The target is a gamma-glutamylcyclotransferase AIG2-like domain-containing protein, and the binder is a small helical protein of 66 residues.

Target sequence: MKTKIYGAYGSNINLEQMAYRCPHAEVYKVGYINGYRLTFRSGGFANIEKSEGDRVPVLLWVITEQCEKTLDHYEGYPSFYIKQNISVEIDNGEDTIEAMFYVMDDKYCQKMQTPTEYYYGGIERGYKSNSMPVEELKTAFERCMAEVN

Starting binder sequence: DKEEIKETIRFFLREQGLDSPELDENYDKEEVLEFFSQFKDYPEEVLDVVKDKPEIYELAKEAIEQ

Co-folded model of the target and the binder:
């Protein structure tokens, strides 16, 4: 059975939601993508964008080909989110693994938009459920609020 | 810009499972209201995307009129 590593930084960190969408997906590890920052763009939806000196915690999933087809539908691939392979630092920086990420198409990234309380709260709960440090999430929200005004 | 707004709304509907002709009443009404409250400057675009979904249309209309 073919599988690949998928990196989540937004709503798919939520274990319950992901279990509904992709019942055969399995959590692999928490990791970091260095040189990226978390942002909130069109509709308040999450994105990752290059930013030297920053990093984003991510949840790595082992997914099947069928799961990837399902995720492509939910992410609006290729019209809303596109795919990129990004190296993920794992095991406290002792190893790296390449993972597929959904990254928002640049045309939807013209302005920051405040996420809804429900959407942001879902991500925050996902961080807590996976013991991911919340500092980068809070910083991304604060940067978003500062830029919106 | 107008088409960007519509595509963002279509993505929201897909994320919430609200993009089919048969609407499941197990969606979060507060999330729908909060989401659409951010598009008050685009009433025509909002209502056009959801015009075939009467329950969502009324929630979207409520959200943009506040």
């Amino acid at each position: 059975m073919k599988t690949k590593i998928y990196g989540a930084y937004g709503s798919n960190i939520n274990l319950e939601q992901m279990a509904y969408r992709c019942p055969h997906a399995e959590v692999y590890k928490v990791g970091y993508i260095n040189g990226y920052r978390l942002t909130f763009r069109s509709g308040g939806f999450a994105n990752i964008e290059k930013s030297e000196g920053d990093r984003v915690p991510v949840l790595l999933w082992v997914i099947t080909e069928q799961c990837e087809k399902t995720l492509d539908h939910y992410e609006g691939y290729p019209s809303f989110y596109i795919k990129q392979n990004i190296s993920v630092e794992i095991d406290n920086g002792e190893d790296t693994i390449e993972a597929m990420f959904y990254v928002m198409d640049d045309k939807y990234c013209q302005k920051m938009q405040t996420p809804t309380e429900y959407y942001y709260g879902g991500i925050e709960r996902g961080y807590k459920s996976n013991s991911m440090p919340v500092e980068e999430l809070k910083t991304a929200f604060e940067r978003c609020m500062a830029e919106v005004n | 810009d107008k088409e960007e707004i519509k595509e963002t709304i279509r993505f929201f509907l897909r994320e919430q499972g609200l993009d089919s002709p048969e609407l499941d009443e197990n969606y979060d009404k507060e999330e729908v209201l909060e989401f659409f409250s951010q598009f008050k400057d685009y009433p025509e675009e909002v209502l056009d995307v959801v015009k075939d979904k009467p329950e969502i249309y009324e929630l979207a209309k409520e959200a943009i009129e506040q």

The starting design lays its first two helices across the target. On helix 1, Glu4 and Glu7 touch the target's Tyr108, Thr8 hydrogen-bonds to Ser42, and Phe11 and Phe12 meet Phe45, with Phe11 also reaching Glu75, Phe80 and Tyr81. Arg14 hydrogen-bonds to the backbone of His73. Glu15 forms a salt bridge with Arg21, and its backbone hydrogen-bonds to the same residue, though the like-charged Glu75 is close. On helix 2, Glu31 hydrogen-bonds to Thr116 and touches Tyr118, Glu34 hydrogen-bonds to the backbone of Glu117, Phe35 covers Gly43 and Phe45, and Gln38 hydrogen-bonds to the backbone of Thr114. Structures and outcomes alike are computed at the binding interface, not measured, so whether any of these designs truly binds is unknown.

The first design combines three mutations: arginine 14 to glutamate, glutamate 15 to glycine and aspartate 19 to leucine. Their predicted consequence is much weakened binding, and the starting design remains the running best. Arg14 held His73 and Glu15 held Arg21, while Asp19, in the loop after helix 1, lay only at the edge of His73. The new side chains have no reliable modelled position. Charge is reversed at 14 and the side chain is removed at 15, but the three effects cannot be separated.

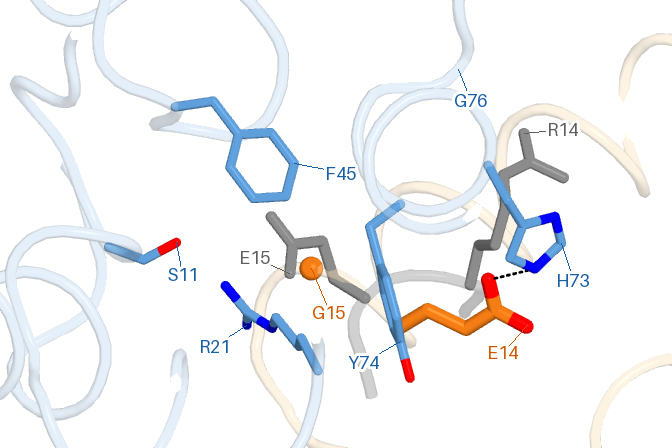
Arginine 14 to glutamate and glutamate 15 to glycine, with the old side chains gray, the new ones orange and target residues including Arg21, His73 and Tyr74 blue. Each close-up shows one of several predicted models, with close polar atoms joined by dashes; only those that persist from model to model count as bonds in the text.

The next design carries glutamate 31 to proline. With this mutation, the binder's hold on the target is predicted to loosen, and the running best is unchanged. Glu31, on helix 2, hydrogen-bonds to the target's Thr116 and rests against Tyr118. The model does not place Pro31 dependably. Proline's side chain is nonpolar, so it probably cannot replace the bond to Thr116.

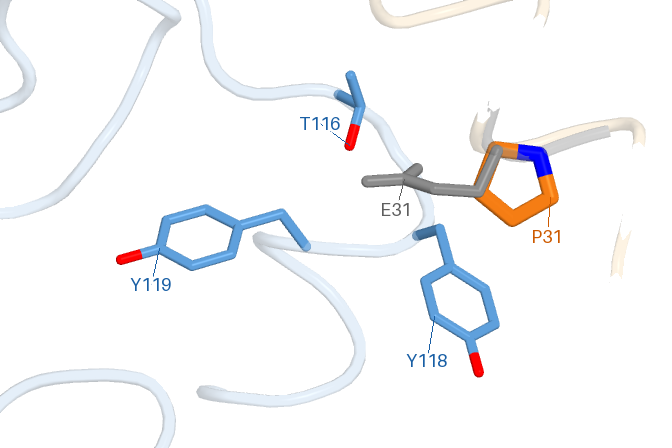
Glutamate 31 to proline, laid onto the earlier design's pose, near the target's Thr116, Tyr118 and Tyr119.

Another design changes glutamate 7 to arginine. With it, binding is predicted to weaken greatly, so the mutation is not kept. Glu7 sits on helix 1 against the target's Tyr108, and no trustworthy contacts can be read for Arg7. The swap replaces a negative charge with a positive one, which may suit this spot poorly, since the target's Lys107 is next to Tyr108 in sequence.

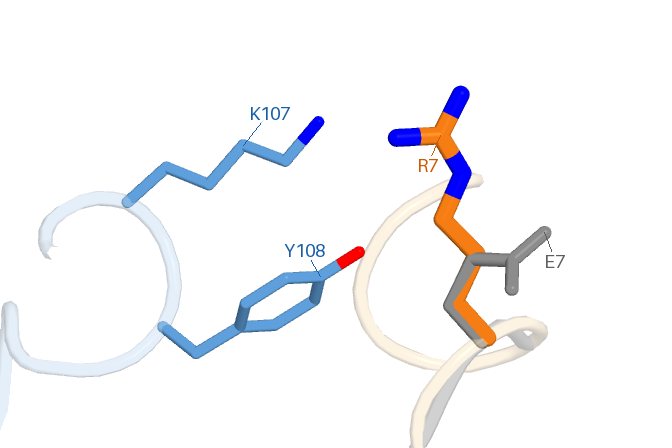
Glutamate 7 to arginine, laid onto the earlier design's pose, near the target's Lys107 and Tyr108.

A further design tests glutamate 15 to arginine. For engagement of the target, the predicted outcome is a large loss, and the running best stands. Glu15 pairs with the target's Arg21 through opposite charges. The pose of Arg15 is uncertain, but a positive side chain facing Arg21 would likely be repelled where the old one was attracted.

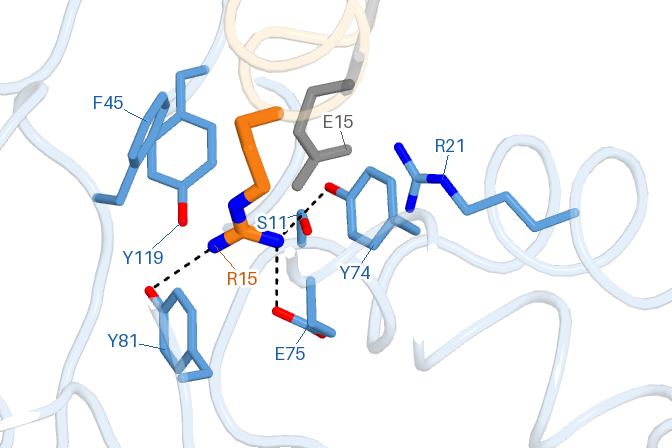
Glutamate 15 to arginine, near target residues including Arg21, Tyr74 and Glu75.

The next design has threonine 8 to methionine. The predicted consequence is weakened binding, and Thr8 is retained. This helix 1 residue hydrogen-bonds to the target's Ser42 and also touches Phe80. Met8 is not modelled with confidence. Methionine is larger and lacks the hydroxyl group, so the bond to Ser42 is probably lost.

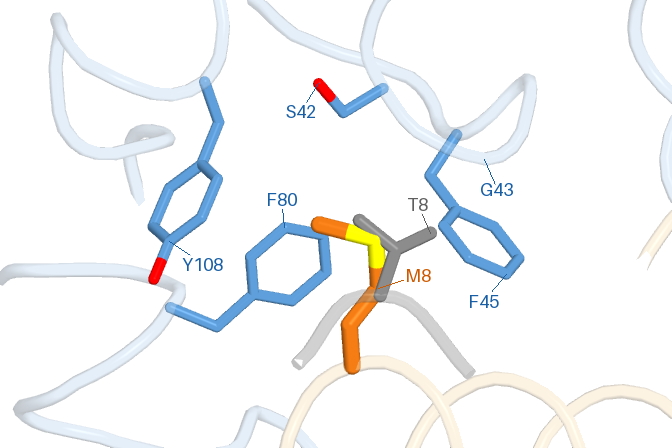
Threonine 8 to methionine, near target residues including Ser42, Phe45 and Phe80.

Three mutations come together in the following design: phenylalanine 11 to tryptophan, phenylalanine 12 to threonine and glutamate 31 to lysine. With them, the binder's hold on the target is predicted to loosen greatly, and none is carried forward. Phe11 and Phe12 both press on the target's Phe45, and Glu31 bonds to Thr116. None of the replacements settles into a dependable position. Threonine gives up the aromatic ring at 12 and lysine reverses the charge at 31, but no single change can be blamed.

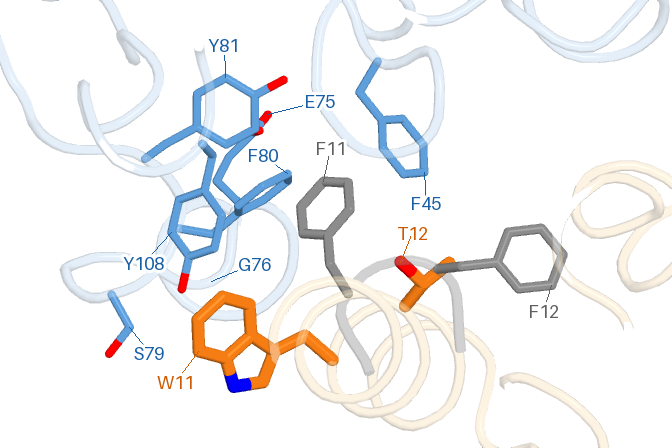
Phenylalanine 11 to tryptophan and phenylalanine 12 to threonine, near target residues including Phe45, Phe80 and Tyr81.

Phenylalanine 12 to tryptophan is tried by itself next. Binding is predicted to weaken greatly, and Phe12 stays. It sits on helix 1 against the target's Phe45, an aromatic pairing that tryptophan could in principle keep. The model gives no reliable place for Trp12, however. Its larger ring system may simply be too big here.

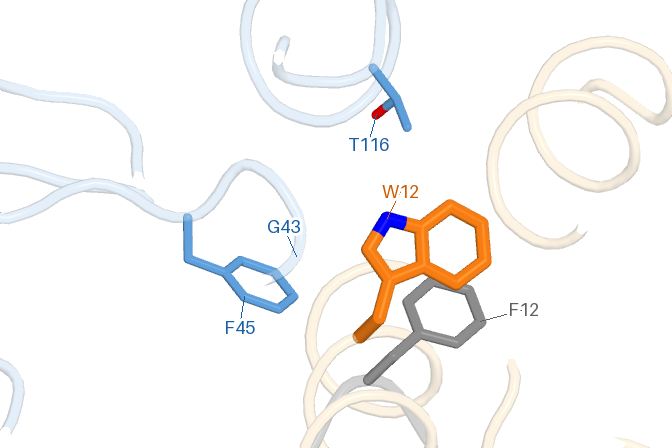
Phenylalanine 12 to tryptophan, near the target's Gly43, Phe45 and Thr116.

The next design returns to position 7 with glutamate 7 to phenylalanine. The predicted outcome for engagement of the target is a large loss, and the running best does not change. An aromatic residue might seem a natural partner for the target's Tyr108, yet Phe7 has no well-defined modelled contacts. Phenylalanine and arginine both remove the negative charge, which may be what matters here.

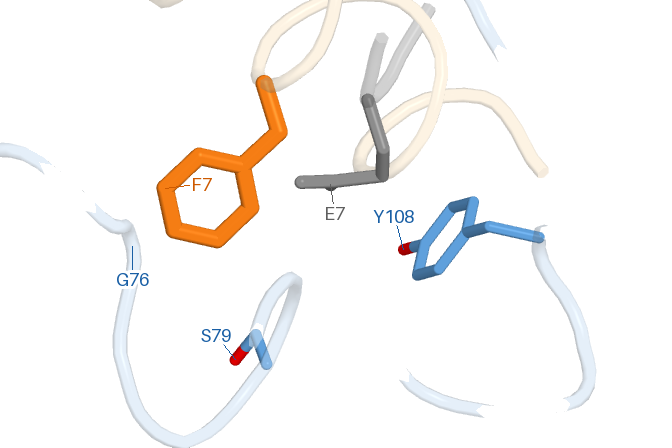
Glutamate 7 to phenylalanine, near the target's Gly76, Ser79 and Tyr108.

Position 31 is tested again with glutamate 31 to valine. Predicted consequence: weakened binding, with Glu31 kept. As before, the residue at stake bonds to the target's Thr116 and touches Tyr118. Val31 cannot be placed with assurance. Like proline, it has a nonpolar side chain, and so probably cannot supply that hydrogen bond.

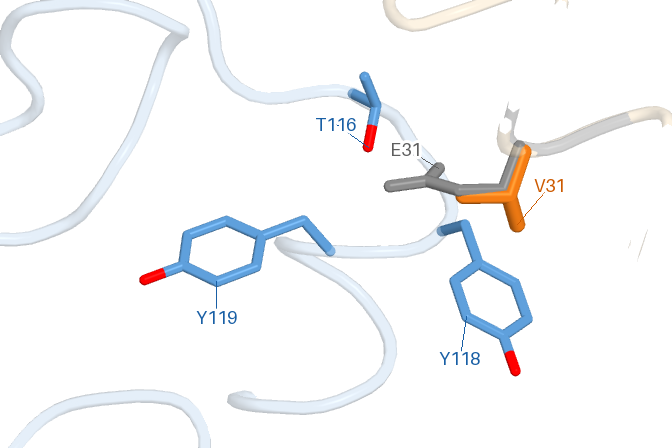
Glutamate 31 to valine, laid onto the earlier design's pose, near the target's Thr116, Tyr118 and Tyr119.

The next design makes glutamine 38 to lysine. With this mutation, the binder's hold on the target is predicted to tighten, and the design becomes the running best. Gln38, on helix 2, hydrogen-bonds to the backbone of the target's Thr114, whereas Lys38 hydrogen-bonds to the Thr114 side chain. One bond replaces another, so the contacts alone do not fully explain the gain.

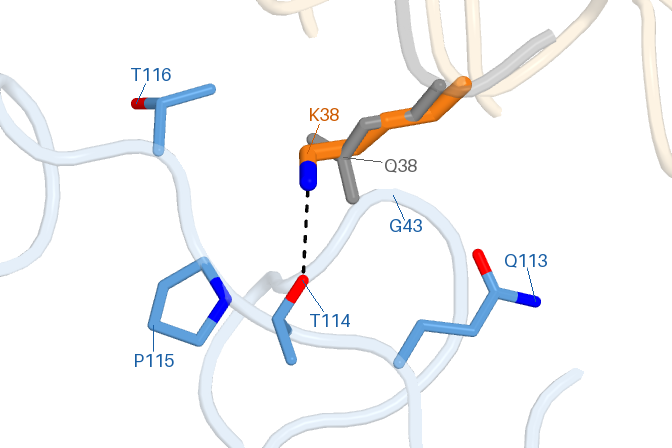
Glutamine 38 to lysine, near target residues including Gln113, Thr114 and Thr116.

Building on Lys38, another design changes glutamate 4 to asparagine. Binding is predicted to weaken greatly, and the running best keeps Glu4. In that design Glu4, near the start of helix 1, touches both Lys107 and Tyr108 of the target. The position of Asn4 is not resolved with confidence. Asparagine is shorter and uncharged, so it probably gives up a favorable attraction to Lys107.

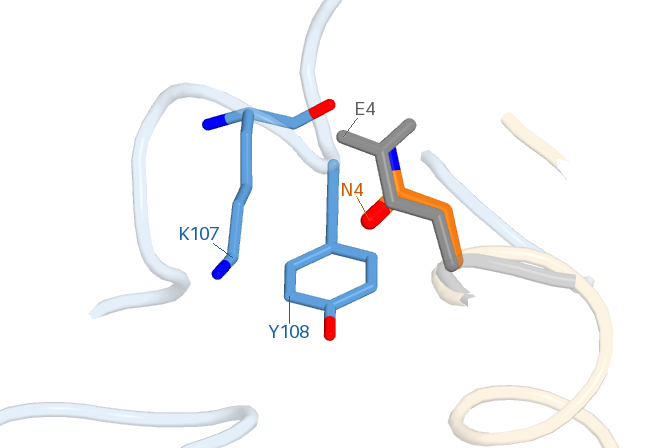
Glutamate 4 to asparagine, laid onto the earlier design's pose, near the target's Lys107 and Tyr108.

The next design carries glycine 17 to asparagine. For engagement of the target, the predicted outcome is a large improvement, and the mutation joins Lys38 in the new running best. Gly17, in the loop after helix 1, makes no lasting contact with the target. Asn17 hydrogen-bonds to the target's Tyr74. The likely reason is that a polar side chain now reaches a partner where glycine had none to offer.

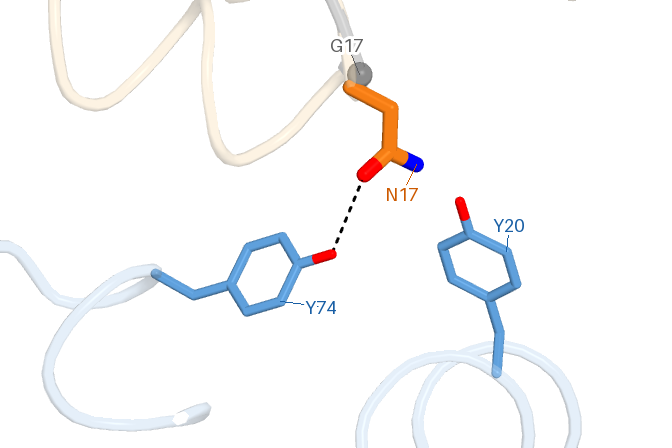
Glycine 17 to asparagine, near the target's Tyr20 and Tyr74.

Three acids are replaced together in the next design: glutamate 4 to alanine, glutamate 31 to glutamine and glutamate 34 to alanine. The predicted consequence is much weakened binding, and all three are dropped. Ala4 keeps Tyr108 but loses Lys107; Gln31 keeps Tyr118 but loses Thr116 and its hydrogen bond; Ala34 loses its contacts with Thr116 and Glu117. New touches by Gln16 on Tyr118 and Asn17 on Tyr20 do not appear to compensate, and Lys38 merely shifts its bond to the backbone of Thr114. The share of each mutation is unknown.

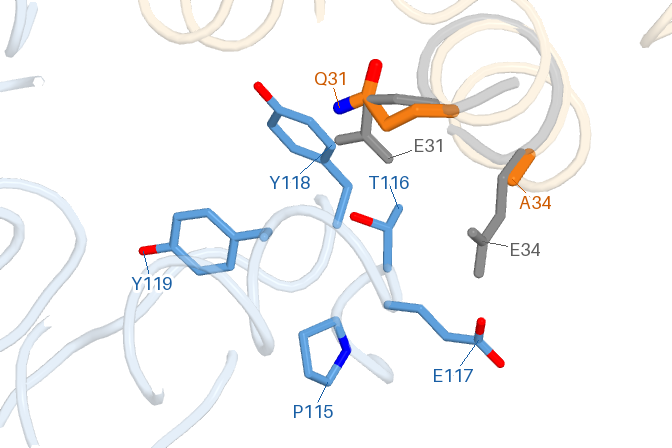
Glutamate 31 to glutamine and glutamate 34 to alanine, near target residues including Thr116, Glu117 and Tyr118.

Another triple design has glutamate 7 to alanine, aspartate 19 to lysine and glutamate 31 to leucine. With these mutations, the binder's hold on the target is predicted to loosen greatly, and the running best stands. There, Glu7 meets Tyr108, Asp19 hydrogen-bonds to His73, and Glu31 bonds to Thr116. The replacements have no firm modelled contacts. All three remove a negative charge, but their effects cannot be told apart.

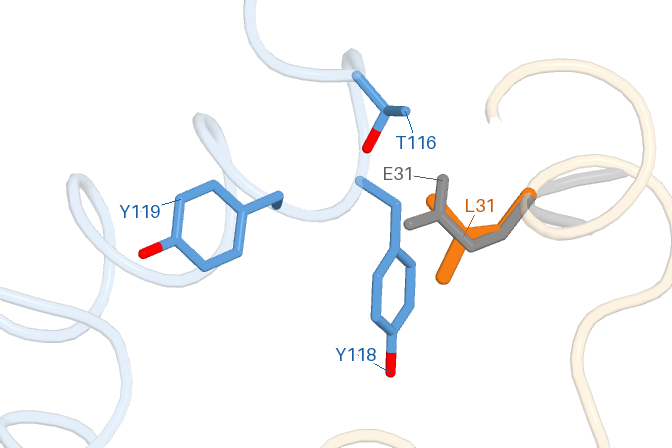
Glutamate 31 to leucine, laid onto the earlier design's pose, near the target's Thr116, Tyr118 and Tyr119.

The next design joins phenylalanine 11 to leucine, glutamate 15 to glutamine and aspartate 48 to glutamate. With them, binding is predicted to improve, and all three enter the running best. Leu11 still touches Phe45, Glu75, Phe80 and Tyr81. Gln15 gives up the salt bridge with Arg21 and a hydrogen bond to Ser11, but its backbone still bonds to Arg21, and its side chain gains Phe45 and a hydrogen bond to the backbone of Tyr74. Arg14 loses its hold on Tyr74, while Asn17 now also rests against that residue. Position 48, on helix 3, makes no lasting target contact before or after. Losing the negative charge near Glu75 may help, but the gain belongs to the set.

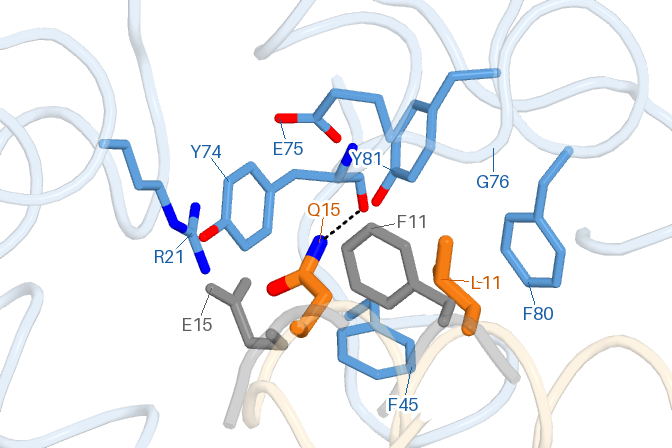
Phenylalanine 11 to leucine and glutamate 15 to glutamine, near target residues including Arg21, Phe45, Tyr74 and Phe80.

The next design tests leucine 23 to threonine. The predicted outcome for engagement of the target is a large loss, and Leu23 remains. This loop residue has no lasting contact with the target, and Thr23 is not confidently placed, so the contacts do not explain the result. Leucine's nonpolar side chain may instead support the binder's own fold.

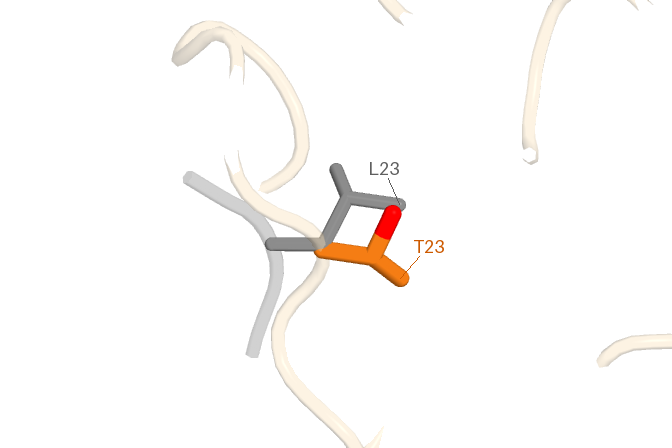
Leucine 23 to threonine, laid onto the earlier design's pose, with no target residue close enough to be drawn.

The overall best is therefore the design with Leu11, Gln15, Asn17, Lys38 and Glu48, predicted to bind far better than the starting design.

Final binder sequence: DKEEIKETIRLFLRQQNLDSPELDENYDKEEVLEFFSKFKDYPEEVLEVVKDKPEIYELAKEAIEQ

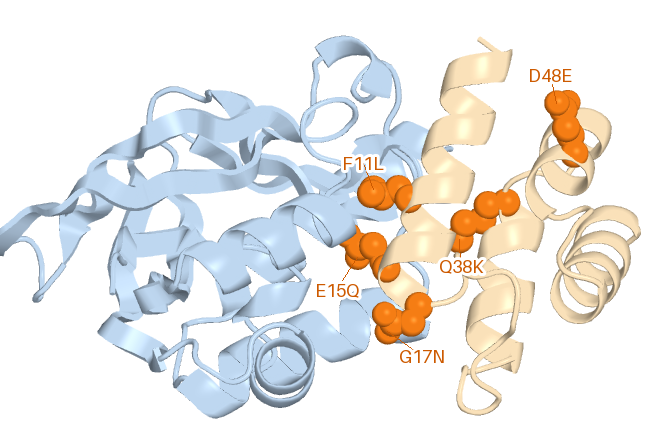
The whole final complex, with the target pale blue, the binder pale orange and the side chains that differ from the start shown as orange spheres.

The predictions favor a binder that matches each patch of this target with its own chemistry. Near Lys107 and Tyr108, they favor glutamate at positions 4 and 7: asparagine at 4 fares badly, as do arginine and phenylalanine at 7. Against Phe45 and Phe80, nonpolar side chains of the right size suit positions 11 and 12. Leucine is accepted at 11 as part of a favorable set, while tryptophan is too much at 12. Threonine is preferred to methionine at 8, beside Ser42.

Around Arg21 and Tyr74, position 15 should not be arginine; glutamine does well there in company with other changes. Asparagine at 17 has the clearest support, since it was tested alone and adds a bond to Tyr74. On helix 2, glutamate at 31 serves Thr116 better than proline or valine, and lysine at 38 suits Thr114. Arg14, Asp19 and Glu34 also make contacts worth keeping, but they were changed only alongside other residues, so their individual worth is uncertain. Finally, Leu23 is best left alone: a residue that never touches the target can still matter to the predicted binding.